Target sequence, a DUF1488 domain-containing protein from Variovorax: MDFEGIYCFDTATVRFAIYPDGRDGARIIAQISEETLHDVFGTRNLGDRLLDTCKTHFVALSAAALRCHRANPKAPICLTIDDFSPRALPRSANDHDATSGAPVAA

Starting binder, a nanobody (VHH) of 121 residues: EVQLVESGGGLVQPGGSLTLSCAASGFTVSDARMAWYRQAPGKKRELVAGINPKGGTAYMDSVKGRFTISRDNAKNSVYLQMNSLRAEDTAVYYCARLRGGGGLGPRKTHWGQGTLVTVSS

The two are predicted to dock like this:
């Protein structure tokens, strides 16, 4: 599933889509702030270039957004650093502040 | 007093180029979220491009690859280089200093007077 998202300059957020039931199912919108992307993924990207960060880490983003959606299907999905903590995700033992950070194959 | 003065608008043929300038006073542009907006007759004002204090930029999809926002801190000015202009780019273009979003920064968005860009098809 390819990343579908935009950077919203006026709110400093990326808004992106997930498809919990596959491409033919519901399209759910999640958002994540520029600050949170920086804190979670350590990116040096700014502005529109944050979309590249989101593409690289889409597995982690979609997993976090899906967990939020399933926990509260009617609430807006606004990801924070806590959605990427060790308690929120299955992870390796090497990094407590981000999902694995492993490159997603292009 | 915050002031934003746009210039550089005019009539241009499709495929042509223009550079818009925004001279700012009353604040330092490198500390601000600065943006260009545009408004065509009967349409809502829309964000065209923005630049933040860290130098990050953003563009609306229809202008990506054609428009470039920049700033010159020594002149306290923001620019919009517009290339490959199309008829749908016809609008009044406004320079803006965006309100702060969560504590620090300006309490309101400040707008310039606007400069008209007409792209004749």

The site comprised target loop residues F9, D10, T11, L46 and G47, strand residues Y7 and A12, and helix residues E34, H38 and D48. Numbering is sequential along each chain, with no antibody scheme, and residues belong to the binder unless marked as the target's. All structures and outcomes here were computed, and none was verified in the laboratory.

At the start, R33 in CDR1, L47 in the framework, N52 and A58 in CDR2, and L98 in CDR3 gathered around target F9, while CDR2 also reached target Y7, L46 and D48. Each candidate was built on and compared with the baseline, meaning the best design up to that point.

Candidate 1 combined R33I and Y59K. R33 had rested on target F9 and hydrogen-bonded to the backbone of target F9 and D10, while the Y59 backbone bonded to target D48. The modelled interaction got weaker, and no reliable pose emerged. Isoleucine cannot make arginine's side-chain hydrogen bonds, a plausible cost, though Y59K may have contributed.

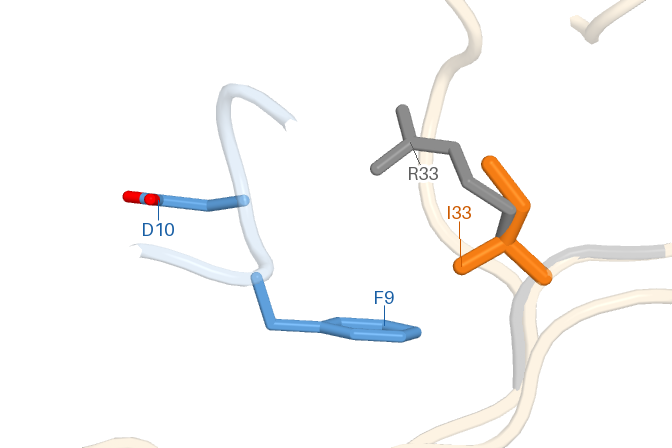
R33I overlaid on the baseline pose near target F9 and D10, with the old side chain gray, the new one orange and target residues blue. In every panel, a dashed line is a polar contact in that particular model; the text follows the consensus of the predictions, so the two can differ.

Candidate 2 carried G56D and G100V. G56 had grazed target F9, L46 and G47, and G100 had no regular partner. The result was a much weaker modelled interaction, with the binder's placement uncertain. Aspartate may have fitted poorly so close to the target, but its effect was not isolated.

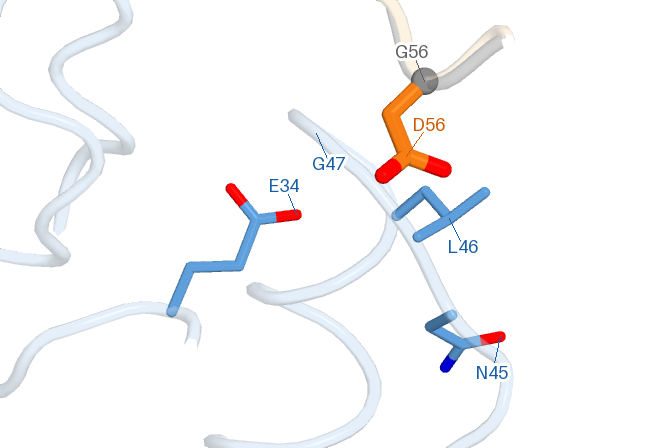
G56D overlaid on the baseline pose, with target E34, N45, L46 and G47.

Candidate 3 made the single edit N52T, at a residue lying against target F9. The modelled interaction was essentially unchanged, and the edit was not kept. T52 still met the ring, and Y37 gained a hydrogen bond to target D10. One small polar side chain apparently stood in for another.

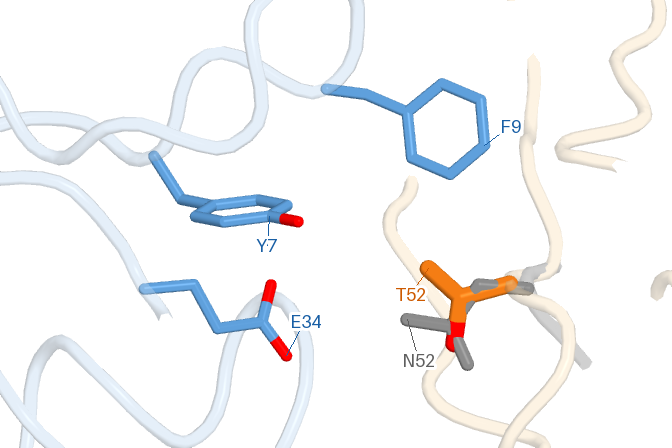
N52T beside target Y7, F9 and E34.

In candidate 4, T57V altered a residue whose backbone hydrogen-bonded to that of target D48. This weakened the modelled interaction and left the pose in doubt. Valine has threonine's shape without its hydroxyl, so polarity may have mattered, but the backbone contact did not explain the loss.

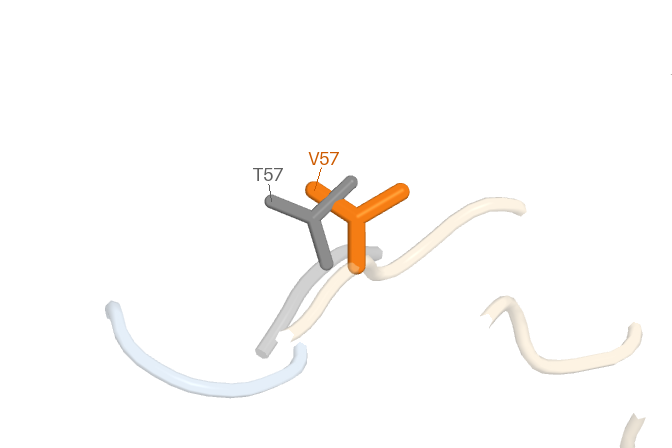
T57V, with no target residue near enough to draw.

Candidate 5 introduced K54R where lysine had leaned on target L46. The modelled interaction came out weaker, without a dependable pose. Since the charge was preserved, arginine's broader tip may have suited this spot less well.

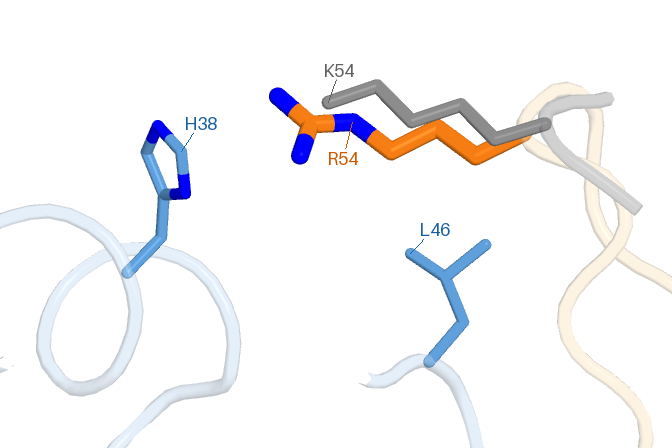
K54R with target H38 and L46.

Candidate 6 paired G55R with L98F. G55 had brushed target L46, and L98 had packed against target F9. The modelled interaction became much weaker, and no new contacts could be trusted. Both edits added bulk near the target, so either could have crowded it.

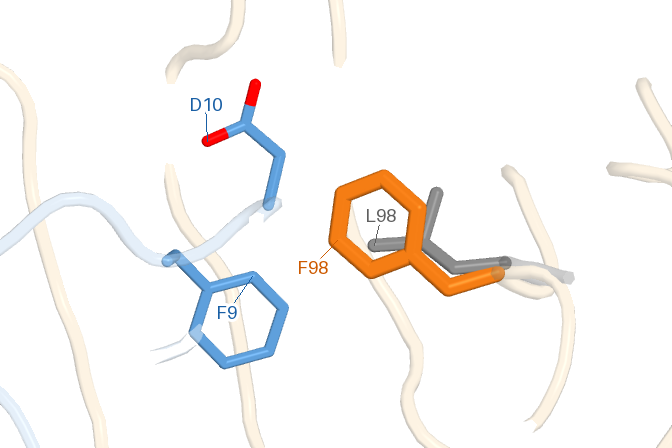
L98F overlaid on the baseline pose, with target F9 and D10.

Candidate 7 brought G100I, G101S and R107K to CDR3, at positions with no consistent target contact. The modelled interaction got much stronger, and all three edits entered the baseline. The new residues made no lasting contacts either, but R33 gained a salt bridge to target E34 and packing against target A12, and L98 reached target D10. Replacing flexible glycines may have steadied the loop and seated its neighbours better, although no single edit could be credited.

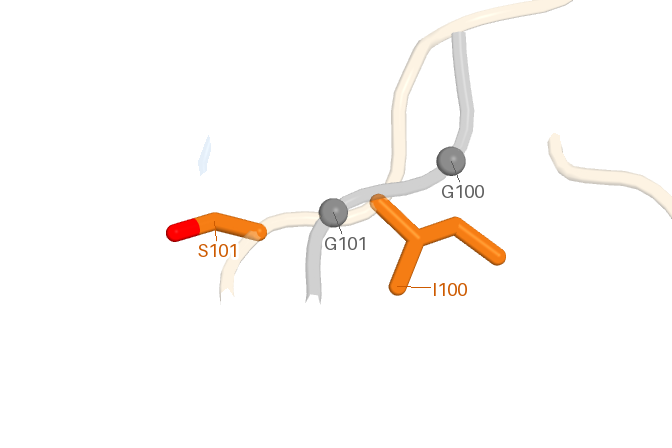
G100I and G101S, with no target residue near enough to draw.

Candidate 8 joined N52D and G56D. N52 had sat against target F9, with G56 just touching target F9, L46 and G47. A much weaker modelled interaction followed, with no clear pose. Added negative charge near target E34 may have been repelled, which would fit both candidates containing G56D.

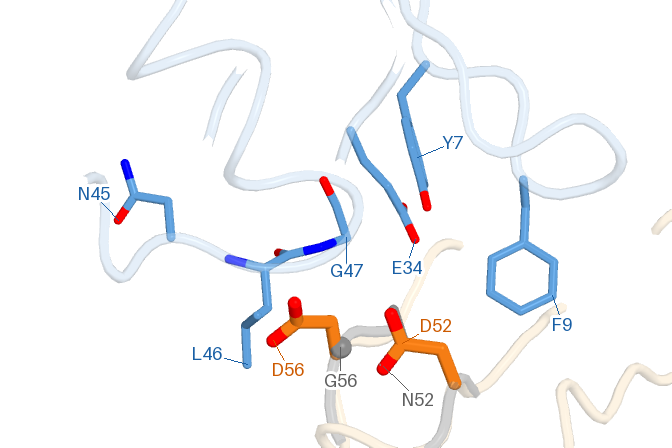
G56D and N52D overlaid on the baseline pose, with target Y7, F9, E34, N45, L46 and G47.

Candidate 9 carried R33F and I51F. In this baseline, R33 hydrogen-bonded to target Y7 and the target F9 backbone, packed against target F9 and A12, and paired with target E34. I51 only skimmed target F9. The modelled interaction weakened sharply, and the binder could not be placed reliably. Losing arginine's polar contacts was a likely cause, though bulk at position 51 could also have hurt.

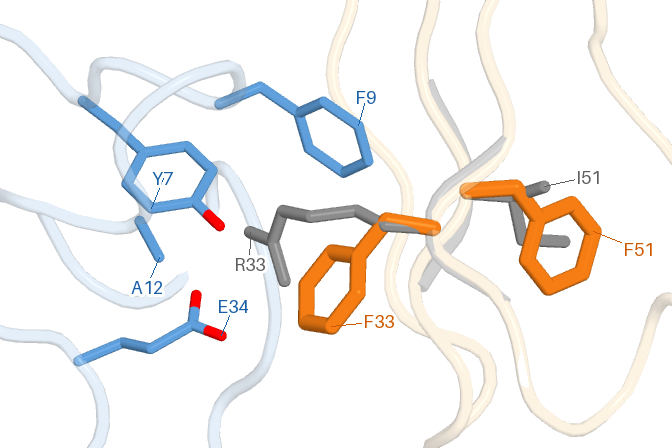
R33F and I51F overlaid on the baseline pose, with target Y7, F9, A12 and E34.

Candidate 10 combined M34Y, at a residue in marginal contact with target F9, and A58N, at one tucked against target Y7 and F9. The modelled interaction was far weaker and the pose unresolved. Asparagine may have been too large or polar for those rings, or tyrosine may have disturbed the nanobody core, where position 34 usually points.

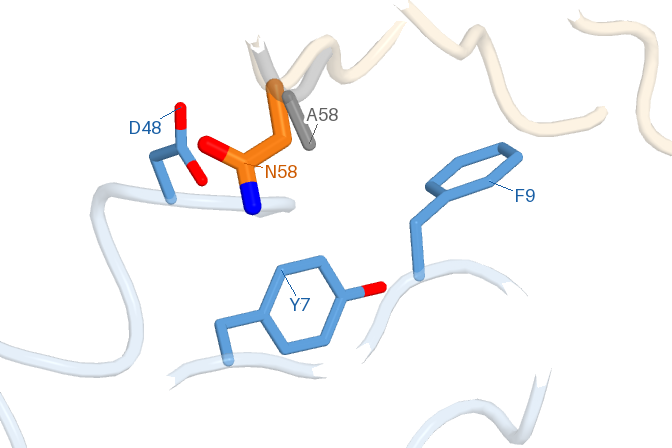
A58N overlaid on the baseline pose, with target Y7, F9 and D48.

In candidate 11, R33M alone replaced the arginine that engaged target Y7, F9, A12 and E34. It made the modelled interaction much weaker, leaving no trustworthy pose. Methionine is long and flexible but uncharged, which suggested that this position needed arginine's charge and hydrogen bonds. The losses with isoleucine and phenylalanine there fitted that reading.

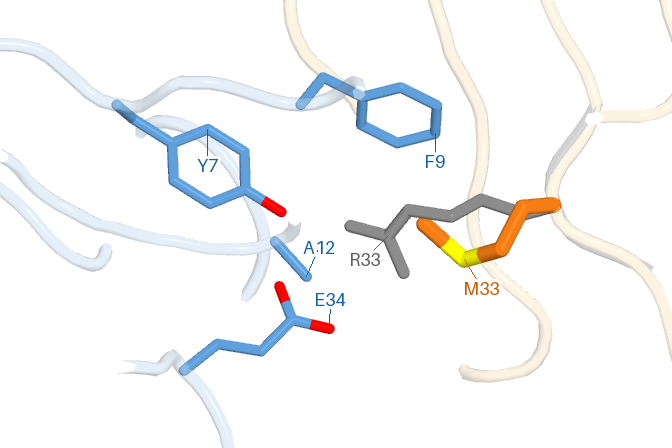
R33M overlaid on the baseline pose, with target Y7, F9, A12 and E34.

Candidate 12 made the edit L104G at a CDR3 residue with no regular target partner. The modelled interaction grew stronger, and the edit was carried forward. G104 had no persistent contact either, but I100 now packed against target T11. Glycine perhaps allowed a turn that brought the loop closer.

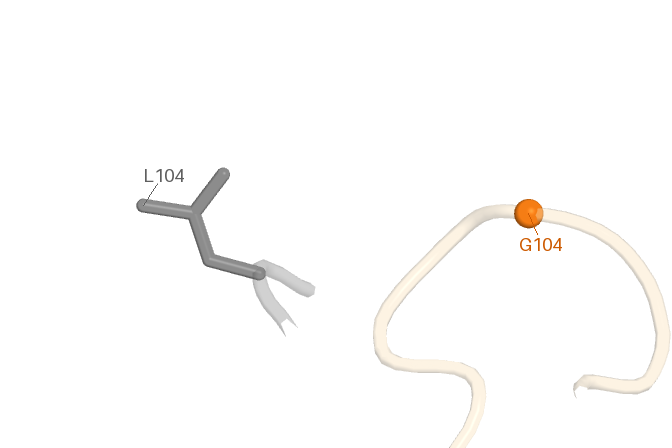
L104G, with the old binder overlaid on the new pose and no target residue near enough to draw.

Candidate 13 paired L98I with T109I. L98 had lain against target F9 and D10, while T109 had no sustained contact. The modelled interaction strengthened, and both edits joined the baseline. I98 kept the same partners, I109 gained none, and K107 formed a salt bridge with target D10. The isoleucines may have adjusted the base of CDR3 and positioned the lysine, but their shares could not be separated.

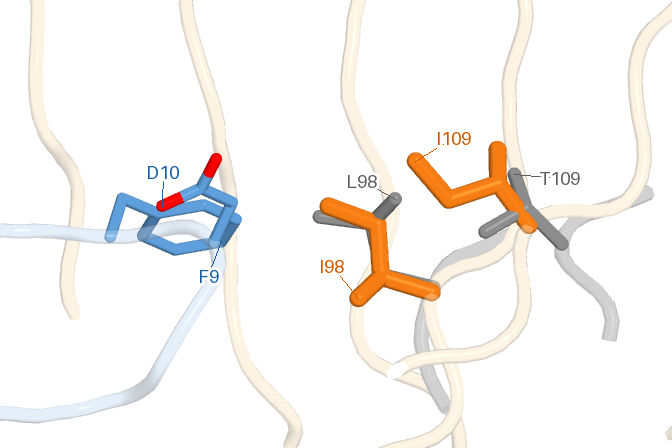
L98I and T109I with target F9 and D10.

Candidate 14 applied G50K and I51V to two residues that only brushed target F9. The modelled interaction turned much weaker, with no settled pose. Lysine was the more drastic change and may have taken space that the ring needed, though valine could not be cleared of a role.

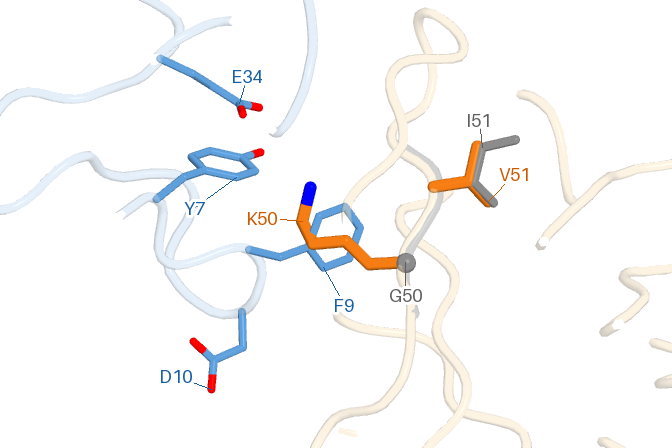
G50K and I51V overlaid on the baseline pose, with target Y7, F9, D10 and E34.

Candidate 15 combined G50I, K54I and I98Y. G50 had grazed target F9, K54 had rested on target L46, and I98 had met target F9 and D10. The modelled interaction got far weaker, and the geometry was uncertain. Larger residues at 50 and 98 may have crowded target F9, consistent with earlier candidates, and K54I may have added to the loss.

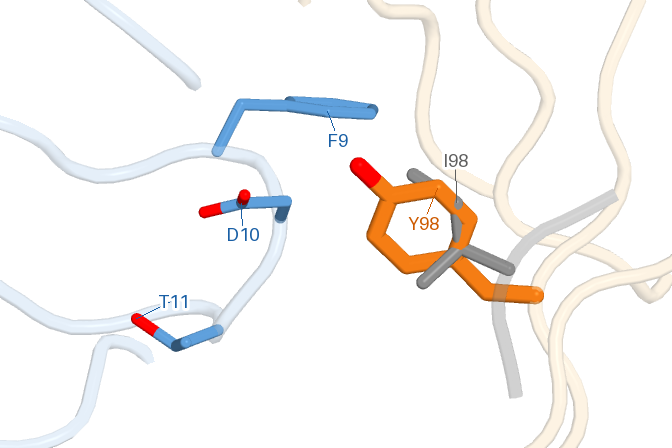
I98Y overlaid on the baseline pose, with target F9, D10 and T11.

Candidate 16 carried Y59R and I100E. The Y59 backbone had bonded to target D48, and I100 had packed against target T11 and A12. Together the edits weakened the modelled interaction greatly. R59 only skimmed target D48 and E100 made glancing contact with target D10, T11 and A12, although N52 gained a hydrogen bond to target E34. Glutamate probably traded useful packing for repulsion from target D10, and the lost backbone bond may also have counted.

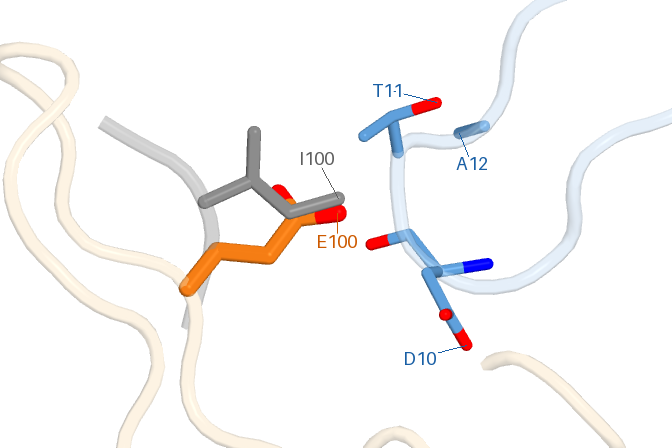
I100E beside target D10, T11 and A12.

Candidate 17 brought together N52M, Y59K and K107H. The old residues had supplied, respectively, packing against target F9, a backbone bond to target D48 and a salt bridge to target D10. The modelled interaction ended up much weaker. M52 reached target F9 and L46, and R33 bonded to target Y7, but H107 scarcely met the target. Both backbone bonds to target D48 disappeared, as did the packing of K54 on target L46 and R33 on target A12. A displaced CDR2 and the missing salt bridge likely outweighed the gains.

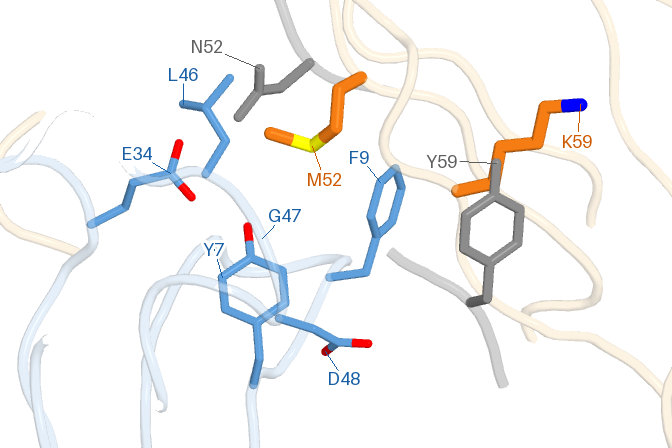
N52M and Y59K with target Y7, F9, E34, L46, G47 and D48.

Candidate 18 combined T57M, I100T and K107S. T57 had bonded to the target D48 backbone, I100 had touched target T11 and A12, and K107 had paired with target D10. The modelled interaction held about level, so the baseline stayed. M57 preserved the backbone bond, T100 still met target T11, S107 hydrogen-bonded to the target D10 backbone, and N52 bonded to target E34. These new hydrogen bonds may have offset the lost salt bridge.

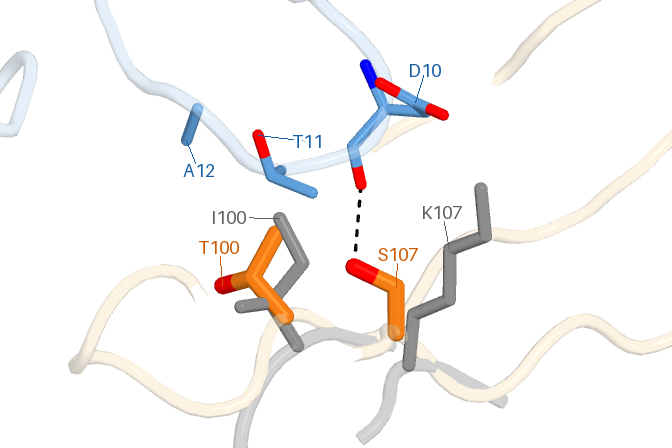
I100T and K107S with target D10, T11 and A12.

The best design overall was candidate 13, carrying L98I, G100I, G101S, L104G, R107K and T109I: EVQLVESGGGLVQPGGSLTLSCAASGFTVSDARMAWYRQAPGKKRELVAGINPKGGTAYMDSVKGRFTISRDNAKNSVYLQMNSLRAEDTAVYYCARIRISGGGGPKKIHWGQGTLVTVSS

Its modelled interaction was much stronger than that of the starting binder, and its interface was predicted with confidence. Every retained edit lay in CDR3, though the complex also showed a salt bridge from framework K64 to target D48.

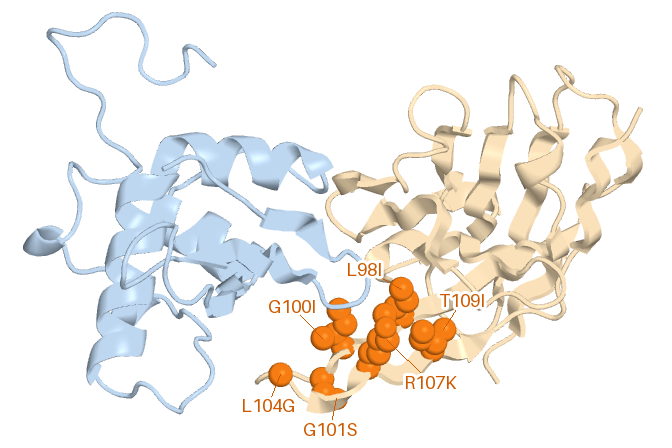
The whole final complex, with the target pale blue, the binder pale orange and side chains that differ from the start as orange spheres.

Against this target, the predictions favored a close fit around target F9, formed by R33, L47, N52, A58 and I98. The clearest side-chain preference was arginine at 33, which both hydrogen-bonded to the target backbone and paired with target E34. The better designs had a small polar residue at 52, alanine at 58 and an aliphatic residue at 98. They also kept K54 against target L46 and the backbones of 57 and 59 bonded to target D48. In CDR3, the predictions favored glycine at 104, with I100 against target T11 and A12 and K107 beside target D10, although threonine and serine at those two positions were tolerated alongside T57M.

The predictions disfavored hydrophobic replacements for R33, as well as K54R and T57V. On the less certain evidence of combined edits, they also argued against acidic residues at 52, 56 or 100, aromatic residues at 98, basic residues at 59, and replacing the glycines at 50, 55 and 56.